Client: The target is the DNA repair protein MmcB-related protein from Adhaeribacter.

Target sequence: MKPEKQPVPTLCQMETAVANLWDVRRHIIVPNISWGMKLHECDLFILTKANYALEIEIKRTKADLKKDAEKQHAHQSERIKELWFAIPERLKNCLEFIPAHAGVILVKKRRIKSLQPAYRAVRYRLPVPNKAAKKLSEQEVSNVKRLGCMRIWSLKATIINLQQELQELKAEKNRQEVT

Starting nanobody, numbered sequentially along the chain: QVQLVESGGGLVQAGGSLRLSCAASGNIRNIFMVGWYRQTPGSQRELVATINGANLNGAGNTNYVDSVKGRFTISGDNAKNTVYLQMSSLKPEDTAVYYCNLFGFDRSRFSMFDYWGQGTQVTVSS

This is the structural model for those sequences.
Amino acid sequence: MKPEKQPVPTLCQMETAVANLWDVRRHIIVPNISWGMKLHECDLFILTKANYALEIEIKRTKADLKKDAEKQHAHQSERIKELWFAIPERLKNCLEFIPAHAGVILVKKRRIKSLQPAYRAVRYRLPVPNKAAKKLSEQEVSNVKRLGCMRIWSLKATIINLQQELQELKAEKNRQEVT
Amino acid sequence: QVQLVESGGGLVQAGGSLRLSCAASGNIRNIFMVGWYRQTPGSQRELVATINGANLNGAGNTNYVDSVKGRFTISGDNAKNTVYLQMSSLKPEDTAVYYCNLFGFDRSRFSMFDYWGQGTQVTVSS
């Protein structure tokens, strides 16, 4: 039986691949996800060593790209030095939906190894930098770092909830097997 | 600029139900947490229920103060920029002014925001 189509990378797989491209040991990289039911909307903020802000828009599907193109004003910020779009490699021919000044990152599947992620990001198109963008102040850098710290505690809460769900699924399976 | 408007409060008999709504105006992105708080005269504002934006799959992201667990349910509707608090099995000790709160990050200012509504009165008679 042959596969009917390749799976779309999950949001976390996209985020991790992009974060590895900038290296979390060398840059401040903060996921900035909208709350609630909009799991497909994600920004990554990256602080360069010179304290410029980079924005990475992650789009996983052509529909997400088209929808984002209708909101083009949302990506015009005087404070952002570089805008990047990260998309799965299969969407590399959909660049008409990406602002001309934005860089493009392709997320490619690779062989799975125990020490490496399943996906790798590569720079496909360089952005046109915003020459008017200013460095973040010390307080602004502190605020971005605080946001990153708060995301850690949100993820811990998610882990606890997932562990509880797993325990409930195991208990339900055991009840069904006894009956 | 974001404004929050609560509604749905009022007078209700013990054992009754109310649904509070909090409508947010403006272009809101990067919300970290939304919540409902309540306050009686002479007391500090007390957390009632929150939704943490990091749990992307719903109910597992909610937290409640013990006194309302099983009776109150917090939820959101992103299309309407609205947060709800469904209150059931109301007790006289639930009488308070209820406030909604949005906490998040302003991308244009690189700063946290902490917006509060004006409050809506809930009175539970015995």

Consultant: Every structure and every effect on binding here is a computed prediction, with nothing measured in an assay.

Client: Is the nanobody with F105I and S111T predicted to bind more strongly?

Consultant: No, it appears to bind more weakly. In the starting binder, F105 in CDR3 rests against target F45, N143, V144 and L147, while binder S111 only grazes N143. The variant has no reliable pose. Isoleucine may be too small for that largely hydrophobic patch, though S111T could also contribute.

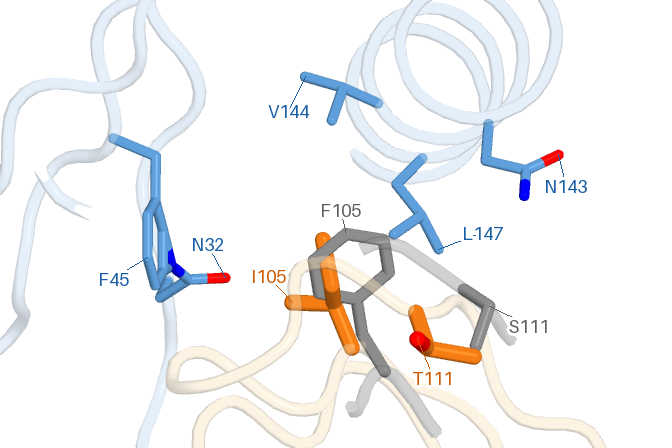
F105I and S111T near target F45, N143, V144 and L147, with old side chains gray, new ones orange and target residues blue. Throughout, dashed lines are the polar contacts of just the one model drawn; only those that persist from model to model count as bonds in the text.

Client: Do G53D and F110S make the binder less effective?

Consultant: Yes, it is predicted to be less effective. Binder F110 in CDR3 nestles among target A53, R79, L136 and E140, with a backbone hydrogen bond to N143. Binder G53 in CDR2 just brushes target W35. The variant cannot be placed confidently, but losing the large ring or putting a charge beside tryptophan could each be costly.

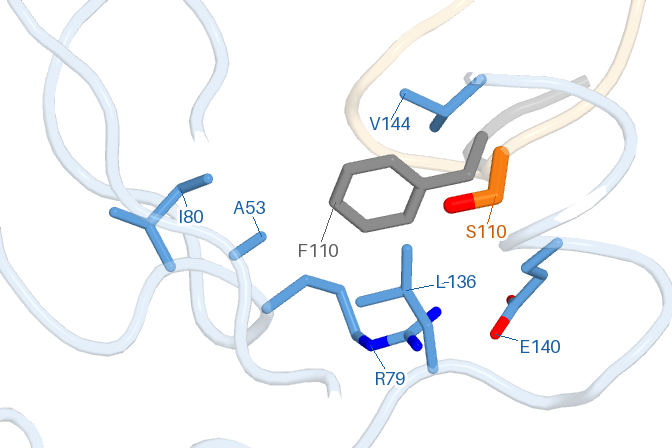
F110S laid onto the earlier pose, with target A53, R79, L136 and E140.

Client: Up, down or flat: how do F32L and M112E affect binding?

Consultant: Down, in the prediction. Binder F32 in CDR1 lies against target M150 and R151, and binder M112 in CDR3 against target R146 and L147. No dependable pose emerges. Glutamate might pair with the arginine but probably suits the neighboring leucine poorly, and its effect cannot be separated from that of F32L.

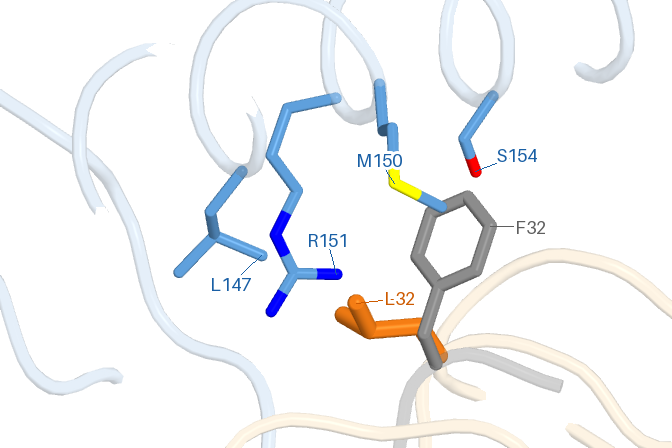
F32L beside target L147, M150, R151 and S154.

Client: Can V34I, A54G and M112L out-bind the current lead?

Consultant: No, the predictions tie, so the starting design stays. In CDR1, binder I34 meets target W35 as valine does. Binder position 54 in CDR2 goes from no steady contact to grazing target I33, and binder L112 keeps target R146 but loses L147. Together, these mild substitutions seem tolerated.

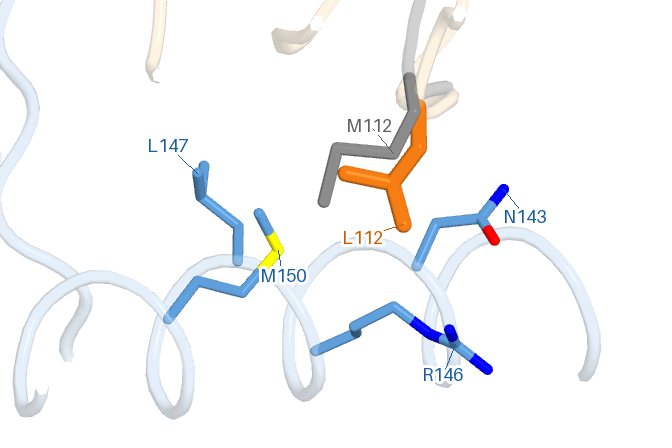
M112L beside target N143, R146, L147 and M150.

Client: G53S with N57H: good idea or bad idea for binding?

Consultant: Neither, really. Predicted binding holds steady, and the lead is unchanged. Binder S53 skims target W35, as glycine does, and now R151 too. Position 57, also in the binder's CDR2, has no lasting contact either way, so the interface gains little.

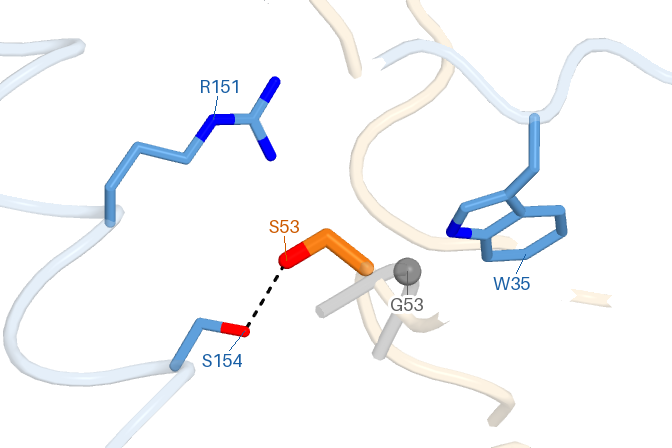
G53S near target W35, R151 and S154.

Client: Is the design with F110Y and S111L predicted to bind more strongly?

Consultant: No, it looks weaker, and its pose is uncertain. Tyrosine adds a hydroxyl to the binder ring that sits by target A53 and L136, where it may lack room or a hydrogen-bond partner. Leucine also adds bulk where binder S111 hardly reaches target N143, so either could be responsible.

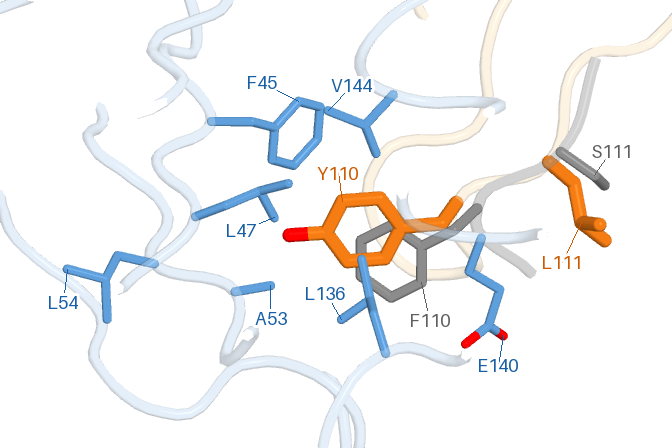
F110Y and S111L laid onto the earlier pose, with target A53, L136, E140 and V144.

Client: Do R109S and M112F render the binder less effective?

Consultant: No, it is predicted to be more effective, and this becomes the current lead. Binder F112 keeps methionine's contacts with target R146 and L147 and adds N143 and M150. Binder position 109 in CDR3 only grazes target E140 before and after, while framework N78 gains contact with target W35. The ring's broader coverage of the helix is the likelier explanation, though neither substitution appears alone.

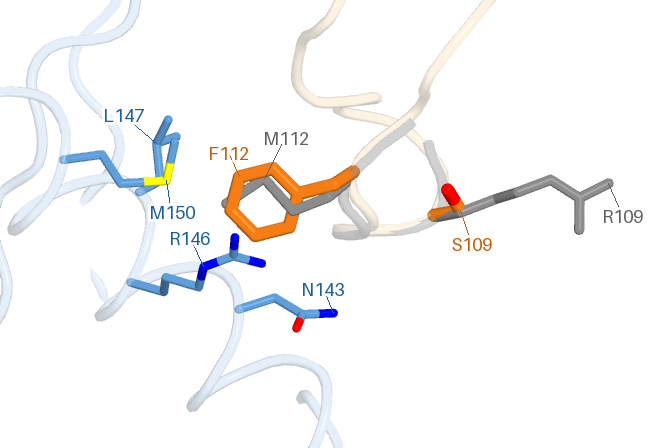
M112F and R109S with target N143, R146, L147 and M150.

Client: Up, down or flat for R29N, N30M and S111I?

Consultant: Sharply down, as modelled. In the lead's CDR1, R29 forms salt bridges with target D43 and E57, and binder N30 hydrogen-bonds to target N32. Binder S111 remains marginal, beside target N143. There is no trustworthy new pose, but removing a positive charge and a polar amide plausibly spoils the match to this acidic, polar surface.

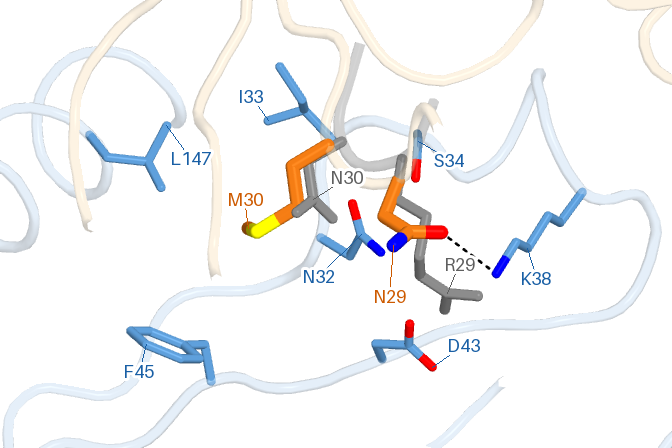
N30M and R29N near target N32, S34, D43 and F45.

Client: Can A54L, N55D and F112W out-bind the current lead?

Consultant: No, the design is predicted to fall far short, with no convincing placement. Tryptophan may be too bulky where binder F112 fits along the target helix from N143 to M150. In the lead's CDR2, A54 has no steady contact and N55 scarcely reaches target L39, but added bulk or charge there could matter too.

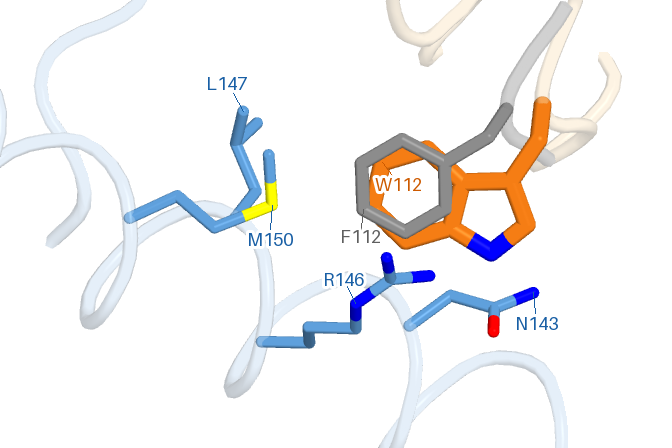
F112W laid onto the earlier pose, with target N143, R146, L147 and M150.

Client: F32I, G53V and G58W: good idea or bad idea?

Consultant: Good idea: predicted affinity rises, and this is the new lead. Two CDR2 glycines without steady contacts give way to side chains that reach the target. Binder V53 leans on target W35, while binder W58 lies across target T158, N161 and L162 and hydrogen-bonds to E165. Binder I32 keeps target M150, trading R151 and S154 for L147.

The pose shifts, so binder N30 stops packing against target N32 and binder R29 approaches the like-charged target K71. The added CDR2 surface may outweigh those costs, although no single substitution can take the credit.

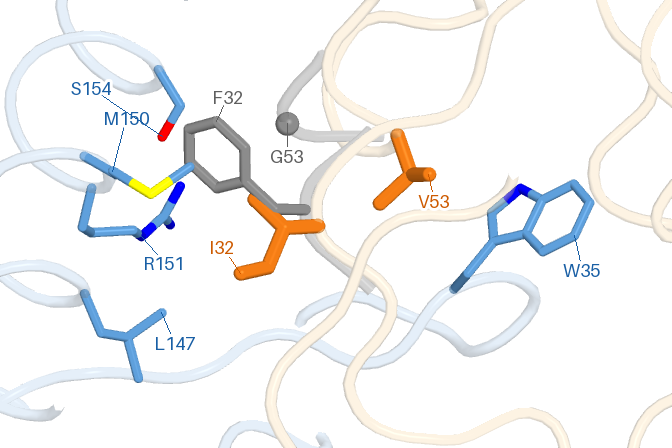
F32I and G53V with target W35, L147, M150 and R151.

Client: Are N55H and S109G predicted to strengthen binding?

Consultant: No, it appears much weaker. In the current lead, binder N55 sits against target A157 and hydrogen-bonds to T158, while binder S109 only brushes target E140. The new contacts are unresolved. Histidine may not reproduce asparagine's hydrogen-bond geometry, and glycine may loosen CDR3.

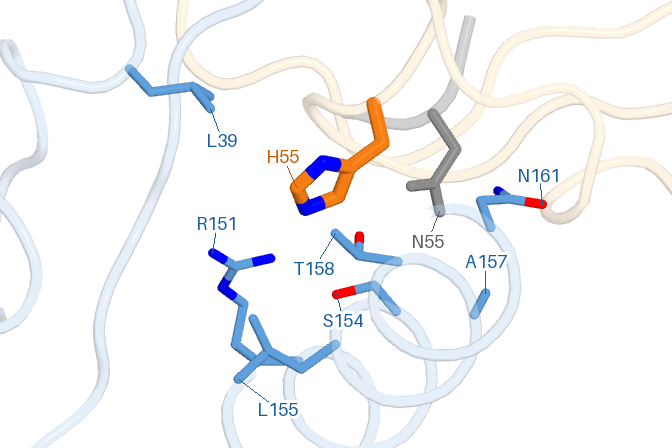
N55H laid onto the earlier pose, with target S154, A157, T158 and N161.

Client: Do N55Q, S108W and F110R make the binder less effective?

Consultant: Yes, far less by prediction, and no clear pose results. Arginine puts a charge in binder F110's site, near target L136 and the positive R79. Glutamine lengthens the side chain that bonds to target T158, and tryptophan adds bulk where binder S108 in CDR3 grazes R79. Any of these could hurt.

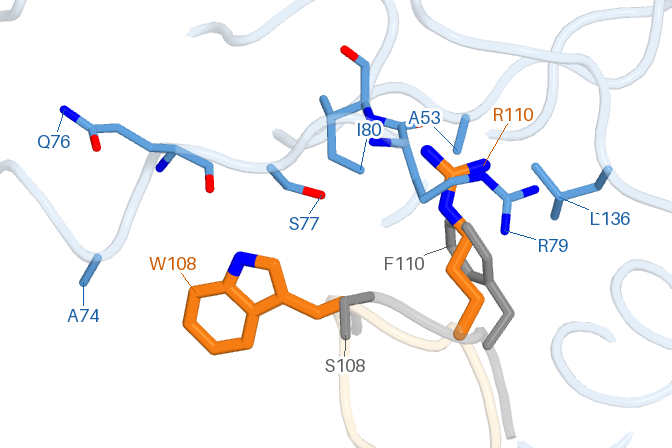
F110R and S108W laid onto the earlier pose, with target A53, R79, I80 and L136.

Client: Up, down or flat: what do N52D and L102F do to binding?

Consultant: Up, as computed, and both pass into the lead. In CDR2, binder N52 simply rests on target S154, whereas D52 hydrogen-bonds to it and forms a salt bridge with R151. Binder F102 in CDR3 contacts target W35, as leucine does. Elsewhere, binder I31 gains a backbone-to-backbone hydrogen bond with target W35, binder V53 reaches target S34, and binder N55 bonds to the backbone of target T158. Charge pairing is an attractive explanation, but the new ring may share the credit.

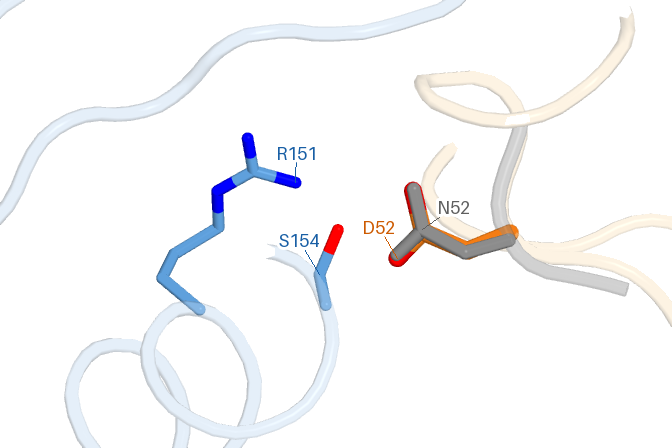
N52D with target R151 and S154.

Client: Can V53N with S109L out-bind the current lead?

Consultant: No, predicted binding falls far short. Binder N53 still meets target W35 but loses S34, and binder L109, like serine, hardly touches target E140. Binder W58 picks up target W35, yet binder I31 loses its backbone bond to that residue, and binder N55 loses its packing and backbone bond with target T158. A polar amide may support this arrangement less well than valine, though S109L is not excluded.

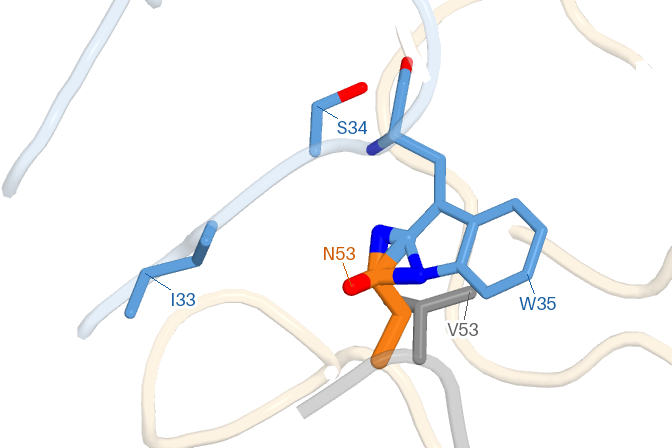
V53N beside target I33, S34 and W35.

Client: N30I, V34I and R107K: good idea or bad idea?

Consultant: Bad idea; predicted binding drops. Binder N30 hydrogen-bonds to target N32 and has a backbone bond to S34, whereas I30 merely rests against N32. Binder position 34 loses steady contact with target W35. In CDR3, K107 keeps arginine's salt bridges to target D43 and E55 and its contact with F45, but misses E57.

Binder N55 gains a hydrogen bond to target N161. However, binder I31 and framework N61 lose theirs to target W35 and Q164, respectively, and binder V53 leaves target S34. The thinner polar network probably explains the drop.

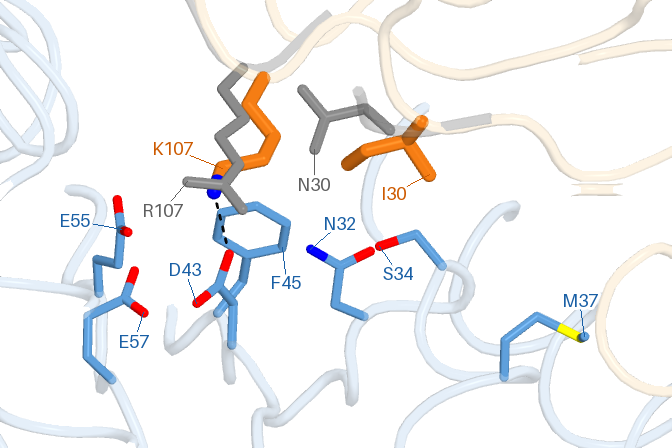
R107K and N30I with target N32, S34, D43, E55 and E57.

Client: Is the design with I31S, D52Y and W58H predicted to bind more strongly?

Consultant: No, it appears weaker. Binder S31 in CDR1 loses isoleucine's packing and backbone bond with target W35. Binder Y52 lies against target W153 and S154 but gives up the R151 salt bridge, and binder H58 only skims target N161 where tryptophan covers a stretch of helix. New contacts, including a backbone bond from binder R29 to target W35, apparently fail to compensate.

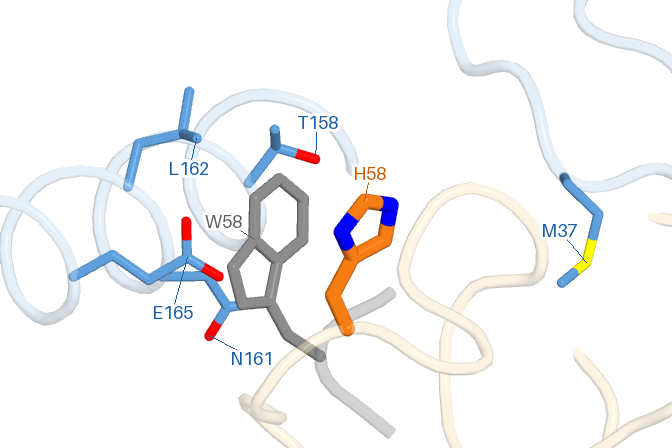
W58H near target T158, N161, L162 and E165.

Client: Do N30I and V34I by themselves render the binder less effective?

Consultant: Yes, it is predicted to be less effective, so the lead stays. Binder I30 exchanges its hydrogen bonds for packing against target N32 and F45, while binder I34 retains target W35. Binder I31 and N61 again lose their hydrogen bonds. The pair is therefore unfavorable even without R107K, which does not show that lysine is harmless. The contacts point more toward N30I, but it is never separated from V34I.

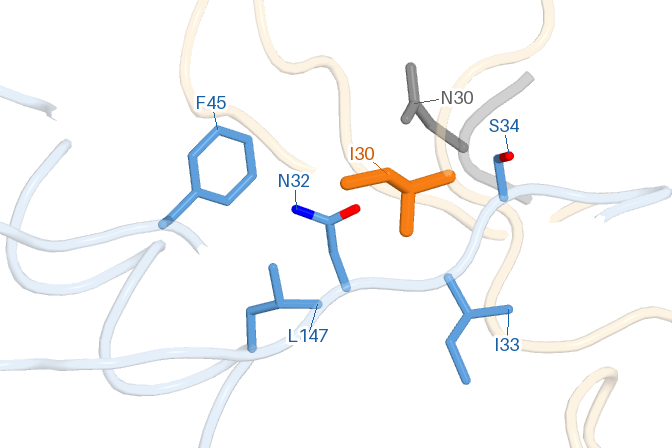
N30I near target N32, S34 and F45.

Client: Which design is best overall?

Consultant: The one carrying F32I, N52D, G53V, G58W, L102F, R109S and M112F. It is predicted to bind far better than the start, with moderate confidence in its modelled interface.

Final sequence: QVQLVESGGGLVQAGGSLRLSCAASGNIRNIIMVGWYRQTPGSQRELVATIDVANLNWAGNTNYVDSVKGRFTISGDNAKNTVYLQMSSLKPEDTAVYYCNFFGFDRSSFSFFDYWGQGTQVTVSS

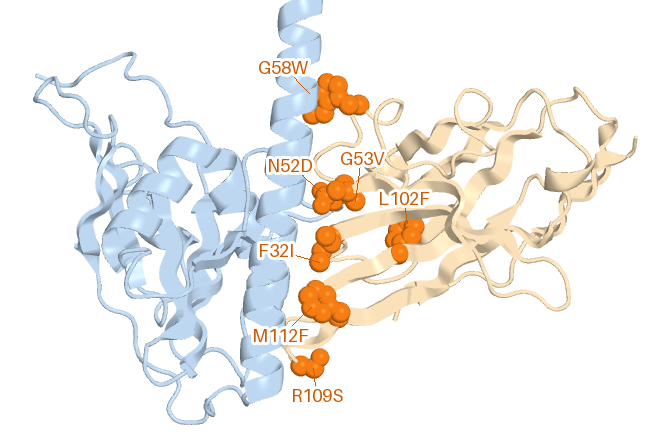
The final complex, with the target pale blue, the binder pale orange and side chains that differ from the start as orange spheres.

Client: What does this target want from a binder?

Consultant: The predictions favor phenylalanines at binder positions 103, 105, 110 and 112, covering the target helix from E140 to M150 and nearby F45, A53 and L136. They also favor a hydrophobic surround for target W35, supplied by binder I31, V34, V53, L56, V83 and F102, with a hydrogen bond from N78.

Matched charges and polar groups complete the modelled interface. Binder R107 faces target D43, E55 and E57, and binder D52 faces target R151. Asparagines at binder positions 30 and 55 bond to target N32 and T158, respectively, while a large aromatic, binder W58, extends the contact to target L162 and E165.

The predictions argue against replacing binder F105 or F110, putting glutamate or tryptophan at 112, placing aspartate or asparagine at 53, or giving up the polar contacts at 30, 52 and 55. Because every design changes several residues together, each preference remains an inference.